Biochemist: This site on a DUF3253 domain-containing protein from Sneathiella mixes acidic and basic side chains with small alanines and a bulky tryptophan. How does a nanobody cover the nonpolar surface while satisfying the charges around it?

The target is: MTDARNKSDDEATSPAEEDPVIGYILRAVSSGKDVAPQEIAAAIAADRAKPTAPEDIWRKYMTAVRQQAIHLARQDKLLIIRKGEVADPNDFKGLYKLRKVSSD

The starting nanobody is: EVQLVESGGGVVQPGGSLRLSCAASGFTLDDYIMYWYRQAAGIERELIASIFSSGVALYVKSVKGRFTISRDNSENTMYLQMNSLRAEDTGLYYCATELMEDSPEPGEKHWGQGTLVTVSS

Predicted starting complex, target first:
């Protein structure tokens, strides 16, 4: 008789709550290469920008990419890389790249 | 010193094709966004295509489907394949770069000298 506990764990992660930017980040890093956030912003713009959008529309996604990269790194789902070293997601500045987390 | 050198411009008939090259020196392309701009007489220089290190490319409406931007990071070179050329494509074509920085402002661009494309019968 543990129906409530089993049911509550069935939907522990809701797809409706995930920001689509997370998907772009995780796909971009899936190759194993370090990826600059501008690359992810560009991928979003390539998929979602209207033909009439300004030529620099990709820049509007940069804040969202940074916010979701920090979010993922705090959950140990992504590495933030500065000058080849893993950076603290709570305290980093300057140029950074993103790297997938290696798993067994 | 950062340098960009365009080549491949010339005179071509309407409907023809040209392939432009932009050779970079003094830096590696890995951390840079690369651009093609063009400027017709009496008109502002306009961005026409961008390409990121991943190969993701963005185009303005007037060239989409006709022009293809590409880059070869191992050769430190960017290309613009221009097909189905029209008279309004005539102009001076510039390559430019921008370092991918985490900054709210666009980075300073480095510019080439330009290569002339003339589309006329």
């Amino acid at each position: 008789m543990t129906d409530a506990r089993n049911k509550s764990d069935d939907e522990a992660t809701s797809p409706a709550e995930e920001d689509p930017v997370i998907g772009y980040i995780l796909r971009a890093v899936s190759s194993g290469k370090d990826v600059a956030p501008q690359e992810i912003a560009a991928a979003i713009a390539a998929d979602r920008a209207k033909p009439t959008a300004p030529e620099d529309i990709w820049r509007k996604y940069m804040t969202a990419v940074r916010q979701q990269a920090i979010h993922l790194a705090r959950q140990d789902k992504l590495l933030i890389i500065r000058k080849g070293e893993v950076a603290d997601p709570n305290d980093f500045k300057g140029l950074y790249k993103l790297r997938k987390v290696s798993s067994d | 010193e950062v340098q960009l050198v365009e080549s491949g411009g010339g005179v071509v008939q309407p409907g023809g094709s040209l392939r432009l090259s932009c050779a970079a020196s003094g830096f590696t392309l890995d951390d840079y966004i690369m651009y093609w701009y063009r400027q017709a007489a009496g008109i502002e220089r306009e961005l026409i295509a961008s390409i990121f290190s991943s190969g993701v490319a963005l185009y303005v409406k007037s060239v989409k489907g006709r022009f293809t931007i590409s880059r070869d990071n191992s050769e430190n070179t960017m290309y613009l394949q221009m097909n189905s050329l029209r008279a309004e494509d005539t102009g001076l074509y510039y390559c430019a770069t921008e370092l991918m920085e985490d900054s709210p402002e666009p980075g300073e661009k480095h510019w080439g000298q330009g290569t002339l494309v003339t589309v006329s019968s």

Structural biologist: Every structure and effect we discuss is computed rather than measured, resting on a model's assessment of the predicted interface. Numbering runs sequentially along each chain, with no antibody scheme. Each candidate mutates the running best, initially the starting nanobody.

Biochemist: Binder Met100, in CDR3, rests against target Ala36, Gln38 and Glu39. Does M100G outperform the running best at binding?

Structural biologist: No, it is predicted to underperform, and the model cannot place it reliably. Glycine removes the packing side chain and probably loosens the loop.

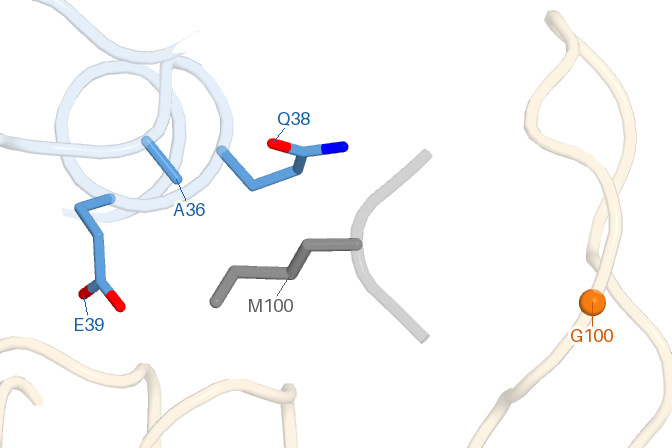
M100G is overlaid on the earlier pose, with the old side chain gray, the new residue orange, and target Ala36, Gln38 and Glu39 blue. Each close-up shows one of several predicted models, with close polar atoms joined by dashes; the text counts only contacts that most of the models share.

Biochemist: Binder Glu98, also in CDR3, forms a salt bridge with target Arg59. What is the expected outcome of E98L?

Structural biologist: Binding is likely much impaired, and no dependable pose emerges. Leucine cannot pair with arginine's positive charge, which may explain the loss.

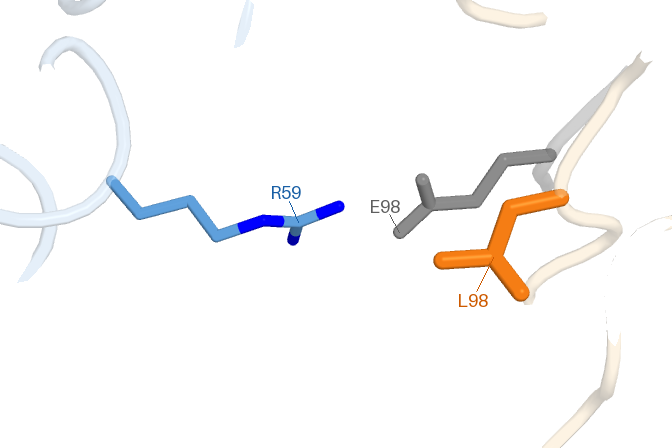
E98L is overlaid on the earlier pose beside target Arg59.

Biochemist: CDR2 Val56 touches target Ala42, and CDR3 Glu101 makes a backbone hydrogen bond to target Gln38. Where does V56I/E101Y stand?

Structural biologist: Ahead in predicted binding, so it becomes the running best. Ile56 covers target Ala42 and Ala43, while Tyr101 grazes target Leu95. The extra carbon in isoleucine plausibly suits those helical alanines, but either mutation could supply the gain.

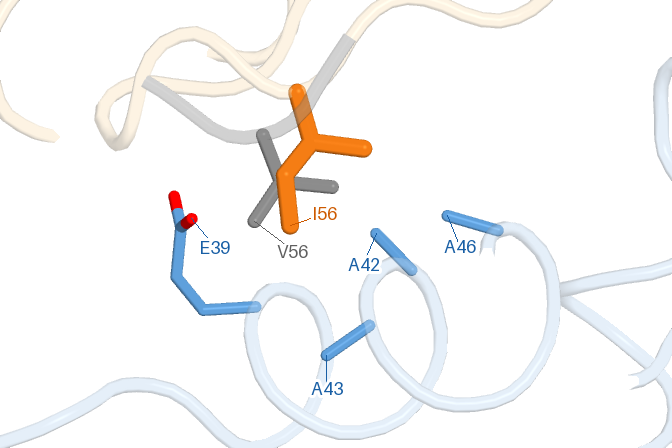
V56I appears with target Glu39, Ala42, Ala43 and Ala46.

Biochemist: CDR1 Asp31 forms a salt bridge with target Lys97, and CDR3 Asp102 now brushes target Gly94, Leu95 and Tyr96. Does D31P/D102N outperform the running best?

Structural biologist: No, it is predicted to underperform badly. Asn102 packs against target Pro37, Leu95 and Tyr96 and hydrogen-bonds to the Tyr96 backbone. However, Pro31 makes only glancing contacts, and binder Ser53 and Met100 lose their hold on target Glu39. These losses, with the salt bridge, may outweigh the gains.

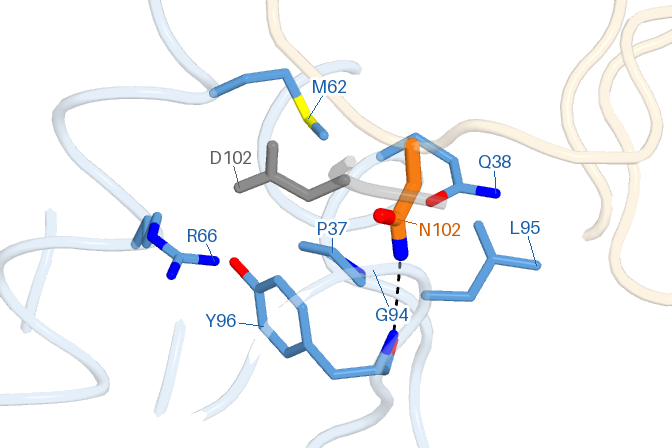
D102N appears with target residues including Pro37, Leu95 and Tyr96.

Biochemist: CDR2 Phe52 lies against target Gln38, Ala42 and Trp58, and binder Ile56 against the two alanines. What should we expect from F52L/I56V?

Structural biologist: Likely much weaker binding, with no trustworthy placement. Valine is compatible with the starting pose, so I suspect the missing aromatic ring, although this candidate does not isolate it.

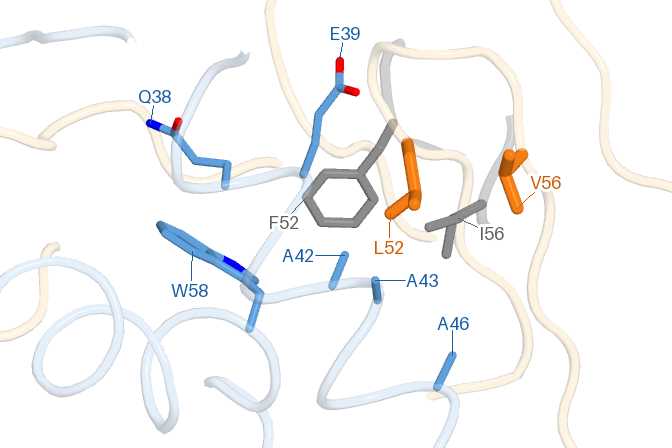
F52L/I56V appears with target residues including Gln38, Ala42, Ala43 and Trp58.

Biochemist: Binder Asp102 lightly touches target Gly94, Leu95 and Tyr96. Where does D102Y stand?

Structural biologist: Behind the running best, in the prediction. Tyr102 only skims Gly94 and Leu95, so the ring apparently adds bulk without useful packing.

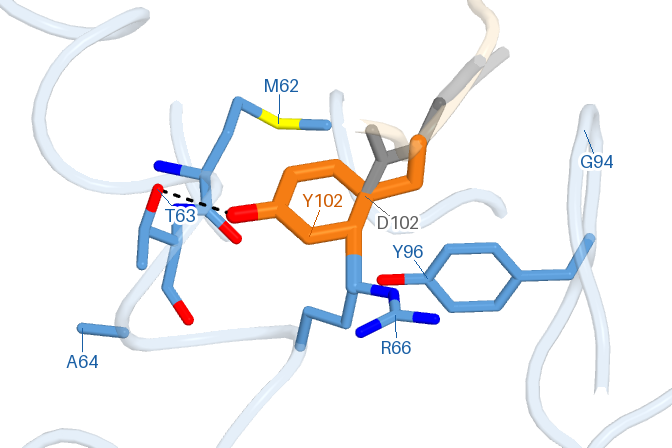
D102Y appears with target residues including Arg66, Gly94 and Tyr96.

Biochemist: Back at binder Glu98, paired with target Arg59, does E98W outperform the running best?

Structural biologist: No, its predicted binding is far poorer and its pose uncertain. Tryptophan can stack against arginine, but neither it nor leucine substitutes here, suggesting that the negative charge matters.

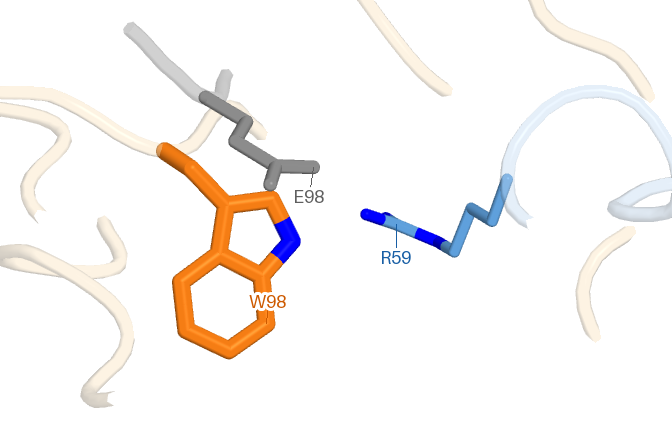
E98W is overlaid on the earlier pose beside target Arg59.

Biochemist: In CDR2, Ile56 covers target Ala42 and Ala43, while Tyr59 just reaches target Glu55. What is expected of I56T/Y59P?

Structural biologist: Binding is likely severely impaired. The pose shifts, with Thr56 hydrogen-bonding to target Glu39 and Pro59 still grazing Glu55. Binder Ser53, Leu58 and Met100 lose contacts with target Glu39, Trp58 and Gln38, respectively. Either the new hydroxyl or proline's backbone constraint could disturb the fit.

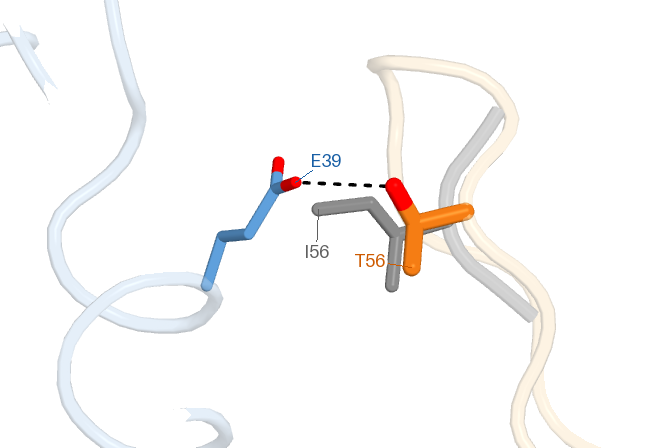
I56T appears beside target Glu39, with the old binder overlaid on the new pose.

Biochemist: CDR1 Tyr35 hydrogen-bonds to target Arg59. Where does Y35K stand?

Structural biologist: About level in predicted binding, so the running best stays. Lys35 puts a positive charge near Arg59, but binder Lys109 no longer sits close to that arginine and binder Pro106 packs against it. Binder Val60 loses contact with target Glu55. These changes may roughly cancel.

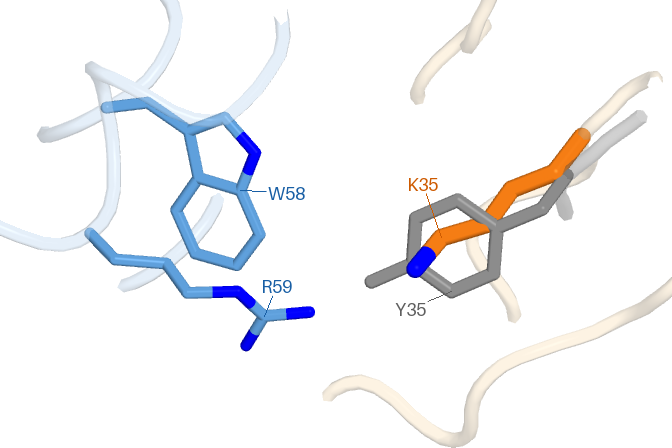
Y35K appears with target Trp58 and Arg59.

Biochemist: CDR1 Ile33 contacts target Gln38 and Trp58, and CDR2 Leu58 meets the same tryptophan. Does I33L/L58I outperform the running best?

Structural biologist: No, it is predicted to underperform greatly, without a settled pose. Both mutations preserve size and hydrophobicity but move a branch point, so packing around Trp58 seems sensitive to shape at one or both positions.

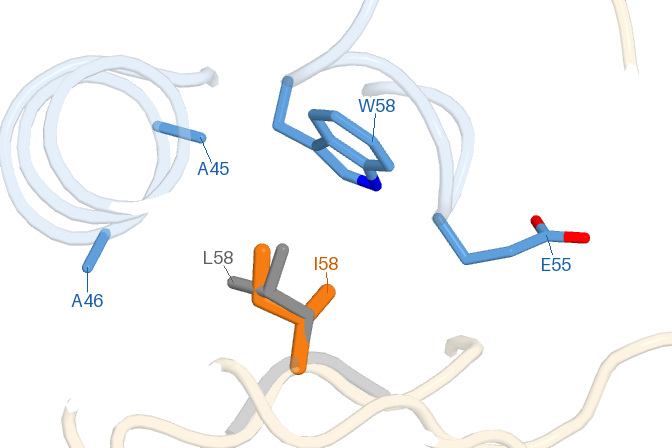
L58I is overlaid on the earlier pose near target Ala45, Ala46, Glu55 and Trp58.

Biochemist: Binder Asp31 pairs with target Lys97. What is the expected outcome of D31Y?

Structural biologist: Likely impaired binding. Tyr31 leans on target Ala36 and Lys97, while binder Met100 loses contact with target Glu39. Packing appears to be a poor exchange for the charge pair.

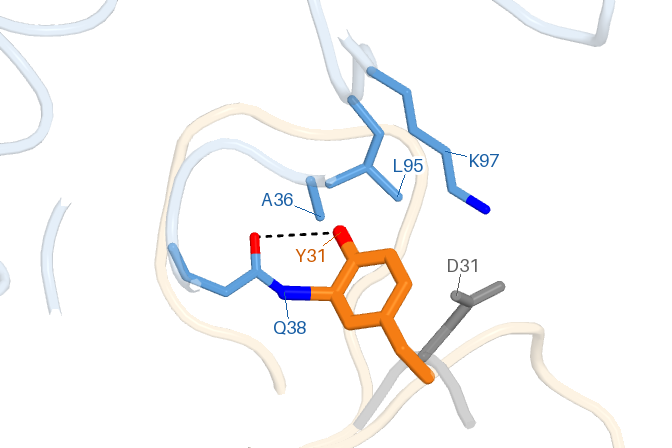
D31Y appears with target Ala36, Gln38, Leu95 and Lys97.

Biochemist: CDR3 Pro104 has no consistent contact with the target. Where does P104D stand?

Structural biologist: Ahead in the prediction, and it is carried forward. Asp104 forms salt bridges with target Arg82 and Lys83, and binder Tyr101 gains packing against target Tyr96. The carboxylate probably helps CDR3 engage this basic loop.

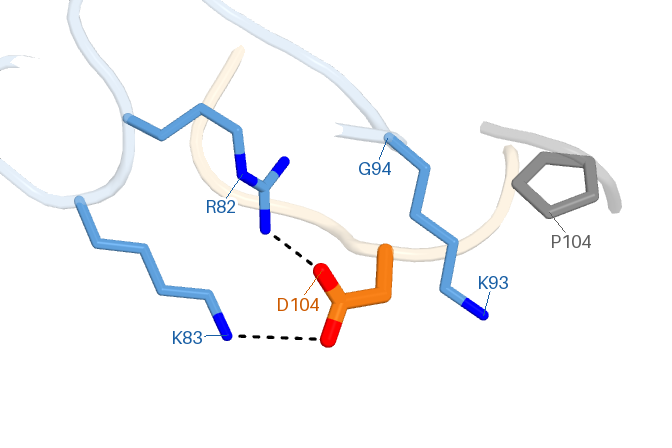
P104D appears with target Arg82, Lys83, Lys93 and Gly94, with the old binder overlaid on the new pose.

Biochemist: In CDR2, Ser50 lacks a persistent partner, while Phe52 contacts target Gln38, Glu39, Ala42 and Trp58. Does S50R/F52A outperform the running best?

Structural biologist: No, predicted binding falls sharply, and no reliable arrangement emerges. Alanine probably leaves a gap where the ring sits, and arginine might crowd its neighbours, but their effects cannot be separated.

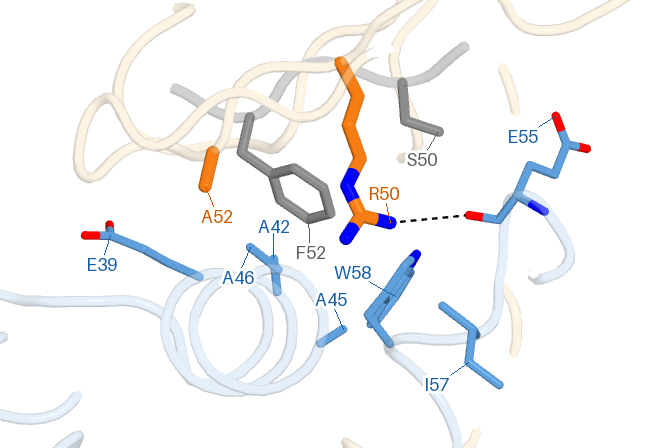
S50R/F52A appears with target residues including Glu39, Ala42, Glu55 and Trp58.

Biochemist: Binder Tyr59 grazes target Glu55. Binder Tyr101 now packs against target Tyr96 and Lys97 and hydrogen-bonds to the backbone of target Lys83 and Gly84. What should we expect from Y59N/Y101F?

Structural biologist: Likely much impaired binding. Asn59 finds no stable partner, and Phe101 retains only the Lys97 contact. The missing hydroxyl is a plausible cause, since phenylalanine cannot make those hydrogen bonds, though Y59N may contribute.

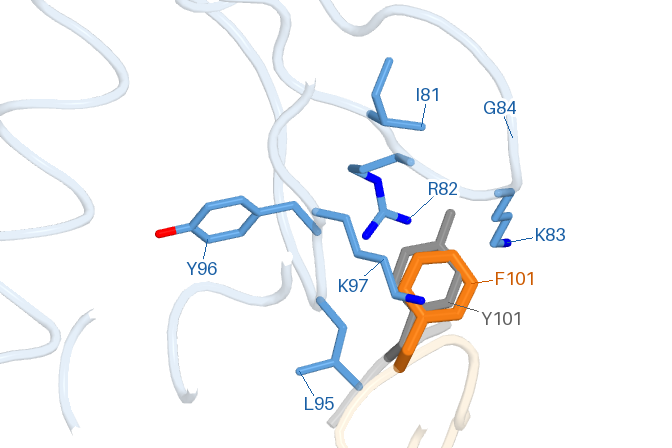
Y101F appears with target residues including Lys83, Gly84, Tyr96 and Lys97.

Biochemist: Binder Tyr35 hydrogen-bonds to target Arg59, and CDR3 Leu99 brushes target Leu95. Where does Y35Q/L99P stand?

Structural biologist: Ahead in modelled binding, making it the running best. Gln35 scarcely reaches Arg59, while Pro99 settles against Leu95. Proline may hold the loop in a shape suited to that nonpolar contact, but neither mutation is examined alone.

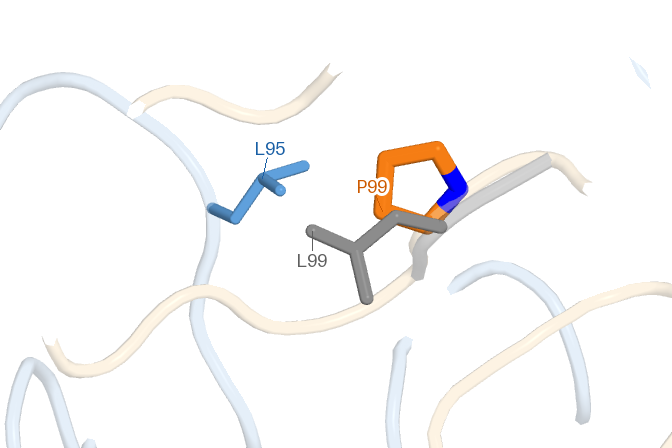
L99P appears beside target Leu95.

Biochemist: Binder Ile56 still covers target Ala42 and Ala43. Does I56M outperform the running best?

Structural biologist: No, it is predicted to underperform by a wide margin. Met56 touches the same alanines, so the contacts do not explain the drop. Its more flexible side chain might be costlier to hold still.

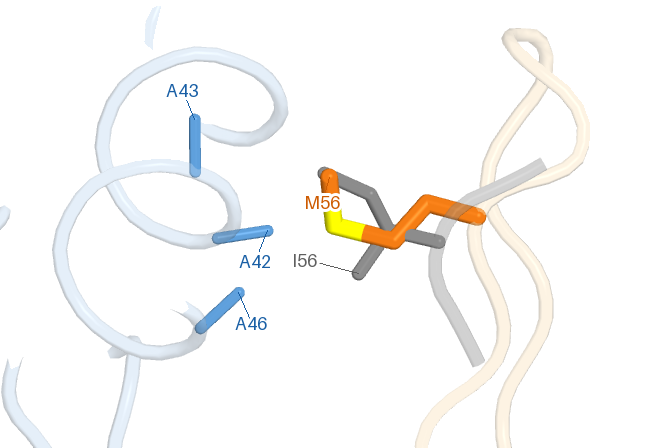
I56M appears with target Ala42, Ala43 and Ala46.

Biochemist: Binder Asp31 pairs with target Lys97, and CDR2 Ser54 makes backbone and side-chain hydrogen bonds to target Glu39. What is expected of D31A/S54T?

Structural biologist: Binding is likely greatly impaired. Ala31 has no lasting contact, and Thr54 packs against Glu39 and keeps a hydrogen bond but loses the backbone one. Binder Tyr101 also lets go of target Arg82, Lys83 and Gly84. The lost charge, threonine's added methyl or both could be responsible.

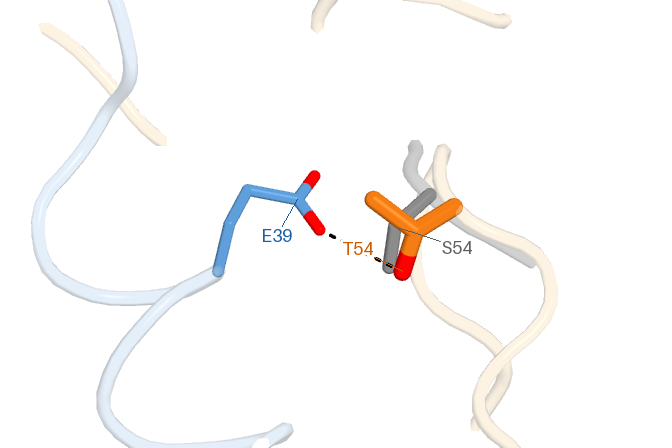
S54T appears beside target Glu39.

Biochemist: Which design is best overall?

Structural biologist: The one carrying Y35Q/V56I/L99P/E101Y/P104D. Its predicted binding is far better than the starting nanobody's, and its interface is modelled with confidence.

Its sequence is: EVQLVESGGGVVQPGGSLRLSCAASGFTLDDYIMQWYRQAAGIERELIASIFSSGIALYVKSVKGRFTISRDNSENTMYLQMNSLRAEDTGLYYCATEPMYDSDEPGEKHWGQGTLVTVSS

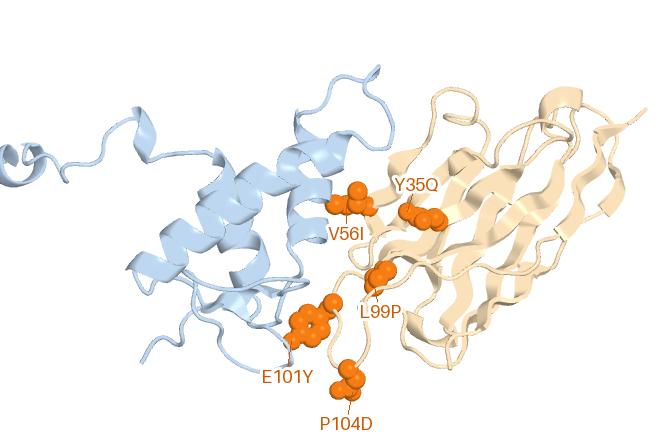
The whole final complex shows the target in pale blue, the binder in pale orange, and side chains that differ from the start as orange spheres.

Biochemist: What does this target want from a binder?

Structural biologist: The predictions favor closely fitted nonpolar packing against its helices. Binder Ile33, aromatic Phe52 and Leu58 meet target Trp58, branched Ile56 covers target Ala42 and Ala43, and Met100 reaches target Ala36, Gln38 and Glu39. The binder's small Ser53 and Ser54 supply hydrogen bonds to that glutamate.

They also favor acids facing the target's basic residues, with binder Asp31 opposite Lys97 and binder Glu98 opposite Arg59. Binder Asp104 helps as a single mutation, although its salt bridges are not among the final model's contacts. Elsewhere in CDR3, the favored design has Pro99 against target Leu95 and Tyr101 offering both a ring for packing and a hydroxyl for the target's backbone, though each arrives with another mutation.

The predictions argue against removing the acids at binder positions 31 and 98, stripping the side chain from Met100, or placing tyrosine at 102. Even conservative swaps among the nonpolar residues deserve caution, because this surface appears to select for shape as well as hydrophobicity.